The target is a large polyvalent protein associated domain-containing protein from Bacteroidota.

Target sequence: MAFSKENYLTEMKSMVDKAIEKLKAEKPEYVIYTVSIWTDPNAGSSSINFDSRQNSIHEVQQSNAFDKEEYEDLIEEGDLEGAELFKPETWIQRNCNPANFELRDFEEVTHADFPINWEYQKGGKCWSQLQPALTEIGNYTFNKIQEMQMDPDFELAINSKKDWYDKIWKLA

Starting minibinder: MDEKDIKRLIKELPDSDIDGAAYMAYRLSKALSRGDEERIEELLEEVRENEELMALAKKHVAEEF

Folding the sequences together gives this model.
């Protein structure tokens, strides 16, 4: 099996189109705060995920409450190095983790052409082929999503080799 | 390894220089949010079999891993 950019783009655009049509049909009043498009090169699958401002605020509160408690506990124990991971400077202002999005895995697609465990077998070399294609999907989705209701602080993100919330599209 | 330990690991993985660490953090986050205990165990076994990931996990876990 070998990566086919043409097949990947076709599969991803179809997924995006289905997601937008489904959102229009099932949730016409949904105001989109965040879109995440995610490709797992090892599983050979992708998803598109949507979040609302209300859910993002809730997830931020939960995450920062956990970080605050961990920070205070580790300081009290004298573990200053451990505490650095949870210090206030690291607390989030936006839920960027699509695993916690309100409409996570809203649509999914399987990429039959992906080599099995592609990233694991090639190290990082799979991303030299995948990242440009995923970026094209980010551009496609950003243009297509303009017809939807978007929060003024809307963001669209794709993943990369090292980050689940990378390369971000914002409204002007 | 309890939920608290997993959340600590999820927080540290993206900041490491370990290949695939951010991706592991995402997969753990997803399994945790779904309550998928079988998937969590599969992922933790993958962590145990990788020396770099295991070393990172031991920094934040007081219990046997």
């Amino acid at each position: 099996m070998a990566f086919s950019k043409e097949n990947y783009l076709t599969e991803m655009k179809s997924m995006v189109d289905k997601a937008i049509e489904k959102l229009k049909a099932e949730k016409p009043e949904y105001v989109i705060y965040t879109v995440s498009i995610w490709t797992d090169p090892n599983a050979g699958s992708s998803s598109i995920n949507f979040d609302s401002r209300q859910n993002s605020i809730h997830e931020v509160q939960q995450s920062n409450a956990f970080d605050k408690e961990e920070y205070e506990d580790l300081i009290e124990e004298g573990d200053l190095e451990g505490a650095e991971l949870f210090k206030p400077e690291t607390w989030i202002q936006r839920n960027c983790n699509p695993a916690n999005f309100e409409l996570r895995d809203f649509e999914e697609v399987t990429h039959a052409d992906f080599p099995i465990n592609w990233e694991y077998q090639k190290g990082g070399k799979c991303w030299s082929q995948l990242q440009p294609a995923l970026t094209e999907i980010g551009n496609y989705t950003f243009n297509k999503i303009q017809e939807m209701q978007m929060d003024p602080d809307f963001e669209l993100a794709i993943n990369s080799k090292k980050d689940w919330y990378d390369k971000i599209w914002k409204l002007a | 390894m309890d939920e608290k330990d997993i959340k600590r690991l999820i927080k540290e993985l993206p900041d490491s220089d370990i290949d695939g660490a951010a991706y592991m953090a995402y997969r753990l986050s997803k399994a945790l949010s779904r309550g998928d205990e079988e998937r969590i165990e599969e992922l933790l076994e993958e962590v145990r079999e990788n020396e770099e990931l295991m070393a990172l996990a031991k920094k934040h876990v007081a219990e046997e891993f």

All structures and binding effects here are model predictions, so experiments might show something different.

Predicted effect on affinity, Y23T: beneficial. Binder Tyr23, in helix 2, lies against target Trp38 and Asp40 and hydrogen-bonds to the latter, whereas the smaller threonine bonds to target Glu119. Binder Ile10 and Ala22 now engage target Trp164, and binder Asp17 pairs with target Lys162, though binder Lys11 loses its bond to target Thr90. Removing the ring may let the binder settle closer to that tryptophan. This mutant becomes the best design so far.

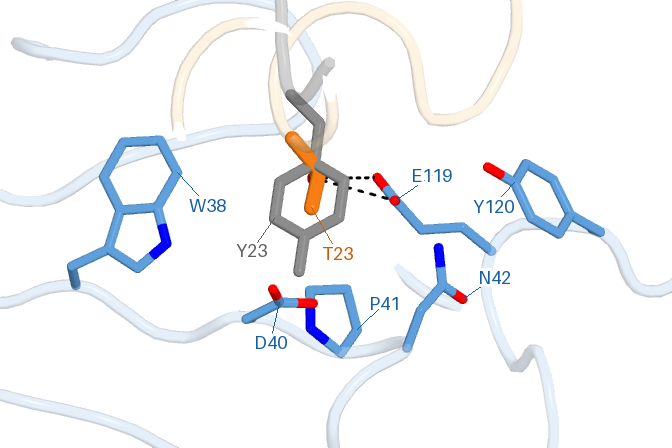
Y23T, with the old side chain gray, the new one orange, and target residues including Trp38, Asp40 and Glu119 blue. In every panel, a dashed line is a polar contact in that particular model; only those that persist from model to model count as bonds in the text.

Per the model, I10L probably lowers affinity for the target. Binder Ile10, in helix 1, rests against target Trp164. Leucine does not hold that contact, and the backbone hydrogen bond from binder Ala22 to the same tryptophan goes too. The side chains are equal in size, so the position of the branch seems to matter. Isoleucine stays.

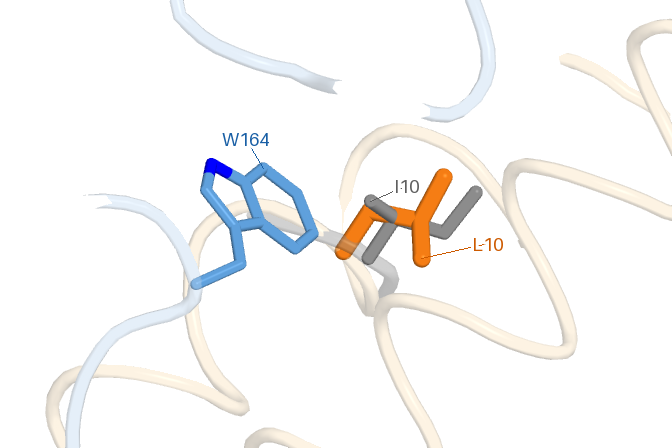
I10L beside target Trp164.

With A25D, S33I and K59Y together, the binder is predicted to underperform the best design so far. In helix 2, binder Ile33 trades serine's hydrogen bonds to target Ala99, Asn100 and Arg104 for simple packing, while binder Asp25 puts a charge against target Trp164. That tryptophan loses binder Ile10 and Ala22, and target Asn97 loses binder Ser29. In helix 4, K59Y gives up only a glancing contact with target Glu81. The helix 2 substitutions look the likelier causes, but neither is isolated, and nothing is kept.

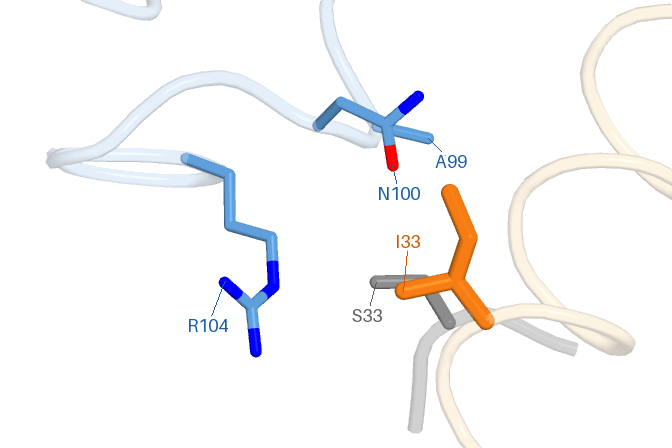
S33I with target Ala99, Asn100 and Arg104.

K4L, R34K and N50S: a worse binder in the prediction. Binder Leu4 still touches target Glu70, but lacks lysine's salt bridge to it and its contact with target Phe66. Binder Lys34 preserves the salt bridge to target Asp105, and loop residue Ser50 loses only a faint contact with target Tyr120. I suspect the missing charge in helix 1, though the combination cannot prove it. The mutant is dropped.

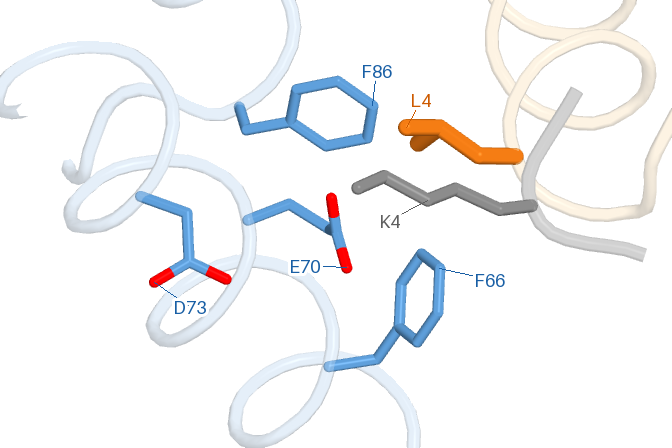
K4L with target Phe66, Glu70, Asp73 and Phe86.

Effect on affinity, R34Q: none expected. Binder Arg34, in helix 2, forms a salt bridge with target Asp105 but also sits near the positive target Arg104. Neutral glutamine merely brushes that arginine. Losing an attraction and a repulsion together plausibly cancels out, and the substitution is not adopted.

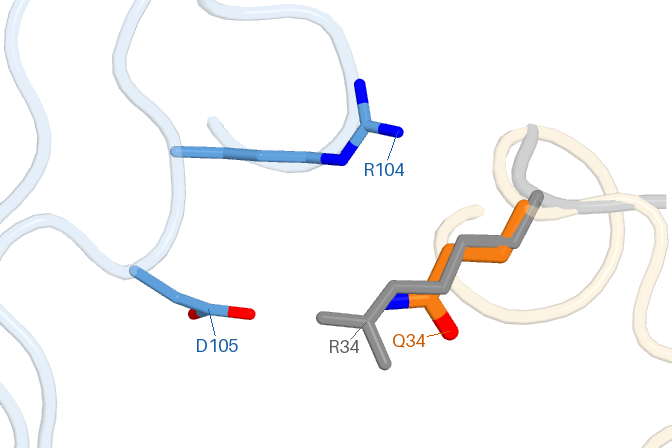
R34Q near target Arg104 and Asp105.

According to the model, D19I probably does not alter affinity. Binder Asp19, in the loop before helix 2, pairs with target Lys161, while isoleucine lies against target Gly123 and Gly124. Glycines leave their backbone accessible, so the new packing may offset the lost salt bridge. Aspartate is retained.

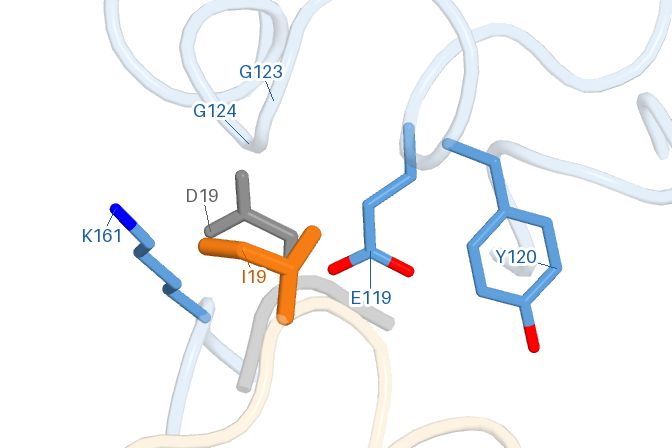
D19I with target Gly123, Gly124 and Lys161.

Given K11W and A22D, the binder is expected to underperform the best design so far by a wide margin. Binder Lys11 normally pairs with target Asp67 and lies along target Leu85 and Phe86. Binder Ala22 fits against target Lys162, its backbone bonded to target Trp164. The model cannot place this mutant reliably, so there are no new contacts to interpret. Bulk at the first site or charge at the second could be responsible, and both are discarded.

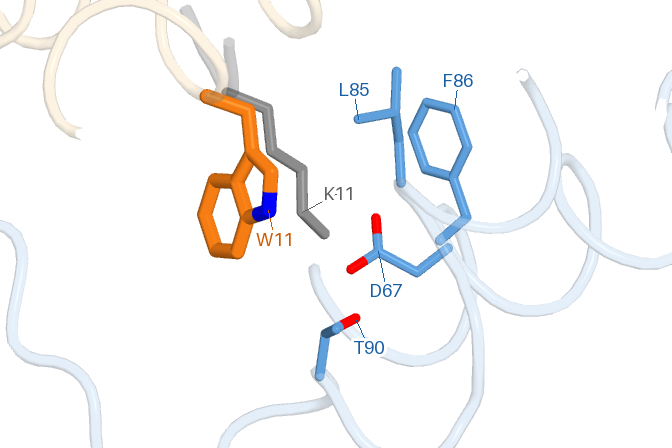
K11W with target Asp67, Leu85, Phe86 and Thr90.

P14F: no predicted change in binding. Binder Pro14, late in helix 1, already contacts target Trp164. Phenylalanine keeps that contact and also reaches target Asp163, but the extra aromatic surface brings no apparent benefit. The best design so far is unchanged.

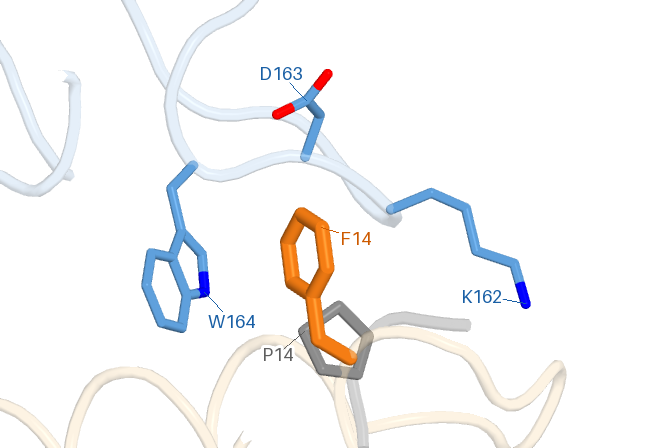
P14F beside target Lys162, Asp163 and Trp164.

Modelled effect on affinity, K11W with R27S and S29W: strongly detrimental. Besides replacing binder Lys11, this removes two polar partners from helix 2: Arg27, which pairs with target Asp40, and Ser29, which hydrogen-bonds to target Asn97. No trustworthy bound arrangement emerges. Both mutants containing K11W fare very poorly, which makes it a suspect, but it has company each time. None of these substitutions is kept.

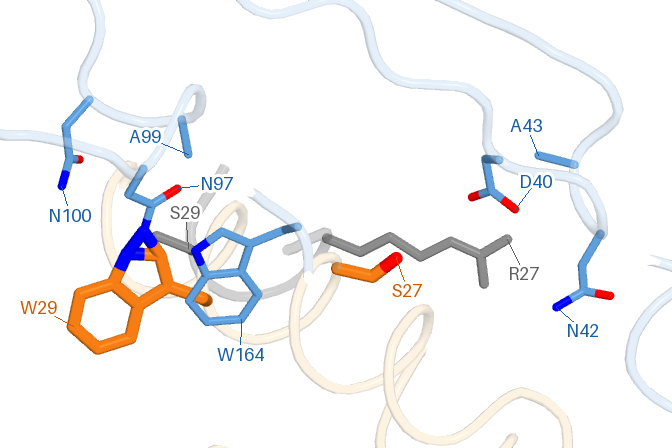
S29W and R27S with target Asp40, Asn97, Ala99 and Trp164.

Per the model, E12V with P14K probably boosts affinity greatly. The partners in helix 1 stay the same, with binder Val12 against target Leu85 and binder Lys14 against target Trp164, so the contacts alone do not explain the gain. Valine is a more natural neighbour for leucine than glutamate is, and lysine can lay its methylene chain along an indole ring. Both substitutions also make the binder more positive, which may suit this acid-rich surface. They share the credit and are carried forward.

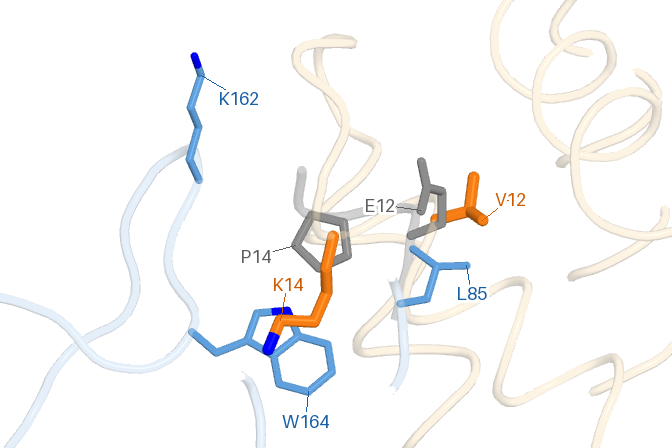
P14K and E12V with target Leu85, Lys162 and Trp164.

With D15N, R27G and R34N, the binder is predicted to outperform the best design so far. Binder Asn15 makes fuller contact with target Leu85 than aspartate does. Binder Asn34 gives up the salt bridge to target Asp105 and hydrogen-bonds to target Arg104, replacing a like-charge encounter. Binder Gly27 loses the pairing with target Asp40.

Elsewhere, binder Arg8 moves from target Asp79 to Glu70, Leu74 and Glu77, while binder Lys11 and Ser33 lose hydrogen bonds to target Leu85 and Arg104, respectively. The gains presumably outweigh the losses, though no single substitution can claim the result. All three join the best design so far.

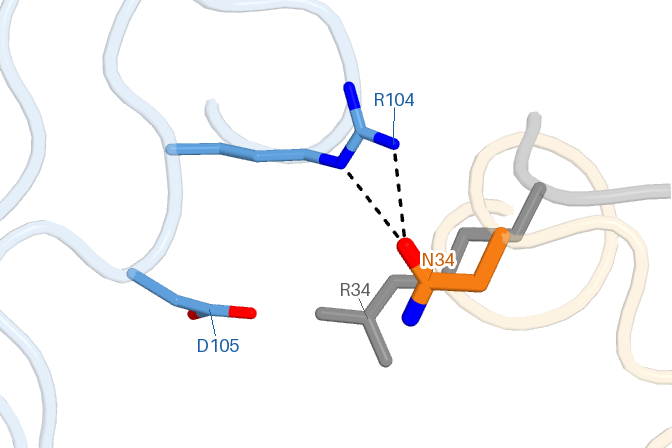
R34N with target Arg104 and Asp105.

K7W and T23Q: no change in computed binding. Binder Trp7 leans on target Phe66, as lysine does. Binder Gln23 leaves target Glu119 to hydrogen-bond with target Trp38 and the Thr39 backbone, also touching Asp40 and Pro41. Meanwhile binder Arg8 swings back to target Asp79 and abandons its partners in the target helix. These shifts may balance, and neither substitution is taken up.

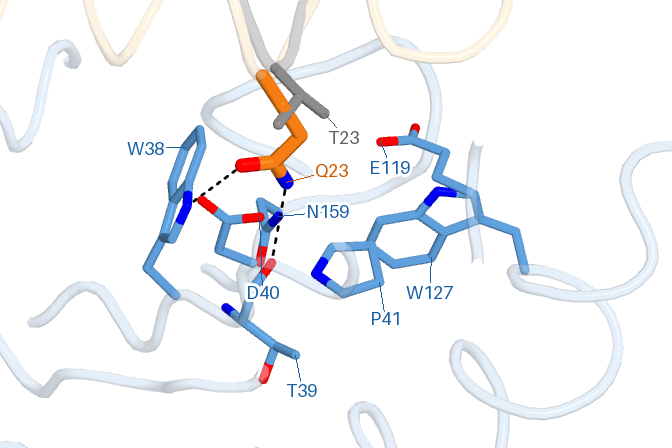
T23Q with target Trp38, Thr39, Asp40, Pro41 and Glu119.

Expected effect on affinity, A25E with S29D: strongly detrimental. Binder Glu25 still touches target Trp164, and binder Asp29 keeps serine's hydrogen bond to target Asn97 while also meeting the tryptophan. Binder Lys14 gains a salt bridge to target Asp163, and binder Arg8 again retreats to target Asp79. That retreat also occurs in the previous, neutral mutant, so it is unlikely to explain so large a drop. A better guess is the cost of stripping water from carboxylates beside an aromatic ring. Alanine and serine stay.

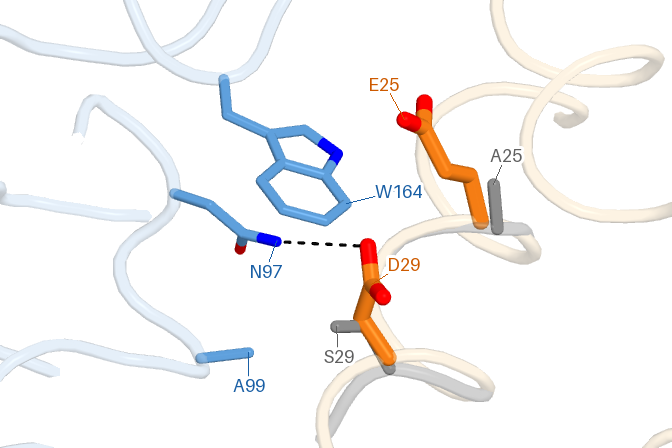
S29D and A25E with target Asn97, Ala99 and Trp164.

The model suggests that Y26N with E46D probably lowers affinity. Binder Tyr26, in helix 2, spans target Trp38, Pro98, Ala99 and Trp164 and hydrogen-bonds to the Ala99 backbone. Asparagine reaches only the tryptophans, and binder Ala22 and Ala25 lose their hold on target Trp164, although binder Lys14 picks up target Asp163. In helix 3, E46D removes just a marginal contact with target Tyr120, so the missing ring is the likelier cause. The pair is rejected.

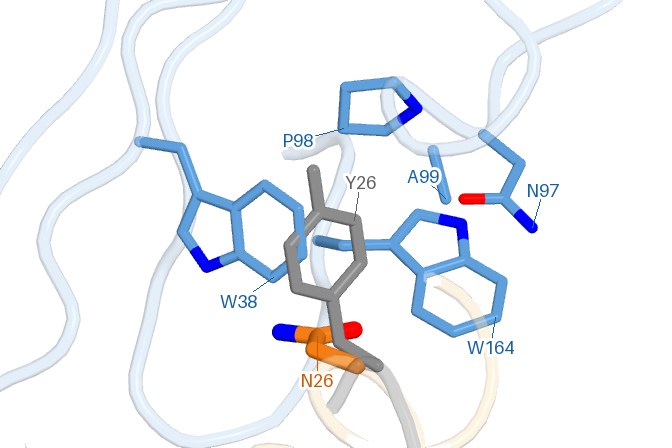
Y26N among target Trp38, Pro98, Ala99 and Trp164.

With D19Y, the binder is predicted to perform like the best design so far. Tyrosine exchanges the binder loop's salt bridge to target Lys161 for contact with that lysine and hydrogen bonds to the backbones of target Glu119 and Gly123. As with isoleucine, one set of interactions seems to stand in for another. Aspartate remains.

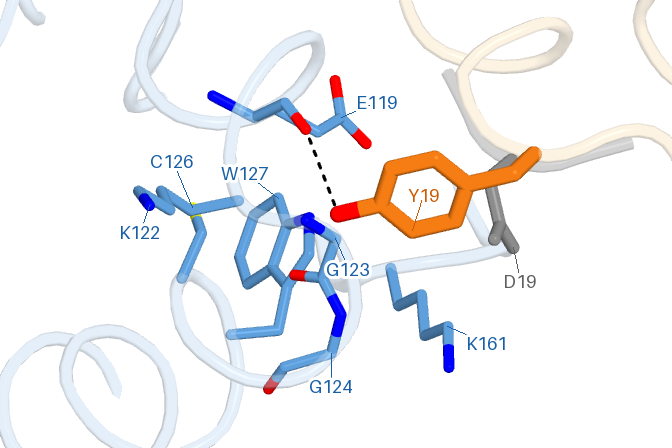
D19Y with target Glu119, Gly123, Gly124 and Lys161.

D19I and A22N: no change in binding expected. Binder Ile19 loses the salt bridge to target Lys161 and rests on target Glu119, Gly123 and Gly124. Binder Asn22 preserves alanine's contacts with target Lys162 and Trp164 and adds a side-chain hydrogen bond to the tryptophan. That bond may only repay the amide for the water it gives up. Neither substitution is carried forward.

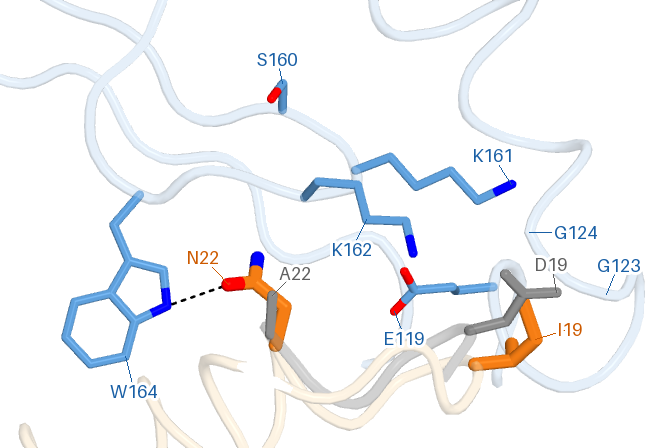
A22N and D19I with target Glu119, Gly123, Lys161, Lys162 and Trp164.

Effect on affinity, G20A: none expected. Binder Gly20, in the loop, only grazes target Glu119 and Tyr120. Alanine's methyl group makes firmer contact with both, and binder Glu46 gains a hydrogen bond to that tyrosine. These additions are apparently too minor to matter, so glycine stays.

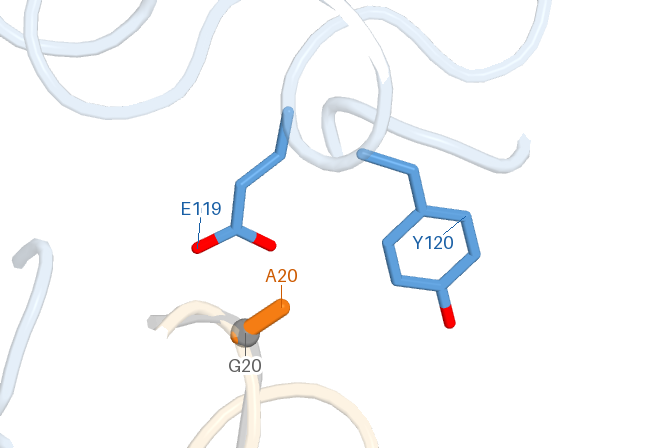
G20A beside target Glu119 and Tyr120.

The best design overall carries Y23T, E12V, P14K, D15N, R27G and R34N. It is predicted to bind far better than the start, with a confidently modelled interface.

Final sequence: MDEKDIKRLIKVLKNSDIDGAATMAYGLSKALSNGDEERIEELLEEVRENEELMALAKKHVAEEF

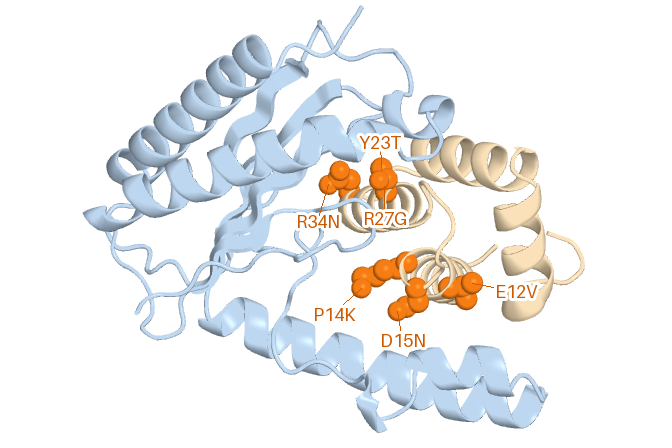
The whole final complex, with the target pale blue, the binder pale orange and the side chains that differ from the start as orange spheres.

The predictions favor a binder that closely surrounds target Trp164, here using binder Ile10, Lys14, Ala22, Ala25 and Tyr26. On the binder, that means isoleucine over leucine at position 10 and, judging from combined mutants, a small uncharged residue at 25 and an aromatic ring at 26. The rest of helix 2 seems best served by compact hydrogen-bonding side chains: Thr23 for target Glu119, Ser29 for target Asn97, Ser33 for target Ala99 and Asn100, and Asn34 for target Arg104. Binder Lys30 supplies the charge for target Asp105.

Along helix 1, the favored design uses long, positive side chains that combine salt bridges with nonpolar contact. Binder Lys4, Arg8 and Lys11 together pair with target Asp67, Glu70, Asp73 and Glu77 while covering target Phe66, Leu85 and Phe86. Binder Val12 and Lys14, introduced together, give the largest predicted gain. Binder loop positions 19 and 20 accept the alternatives tried without rewarding their extra contacts.

The predictions argue against acidic residues at binder positions 22, 25 and 29, tryptophan at 11 or 29, and nonpolar replacements for Lys4 or Ser33, although each of those warnings comes from mutants with several substitutions.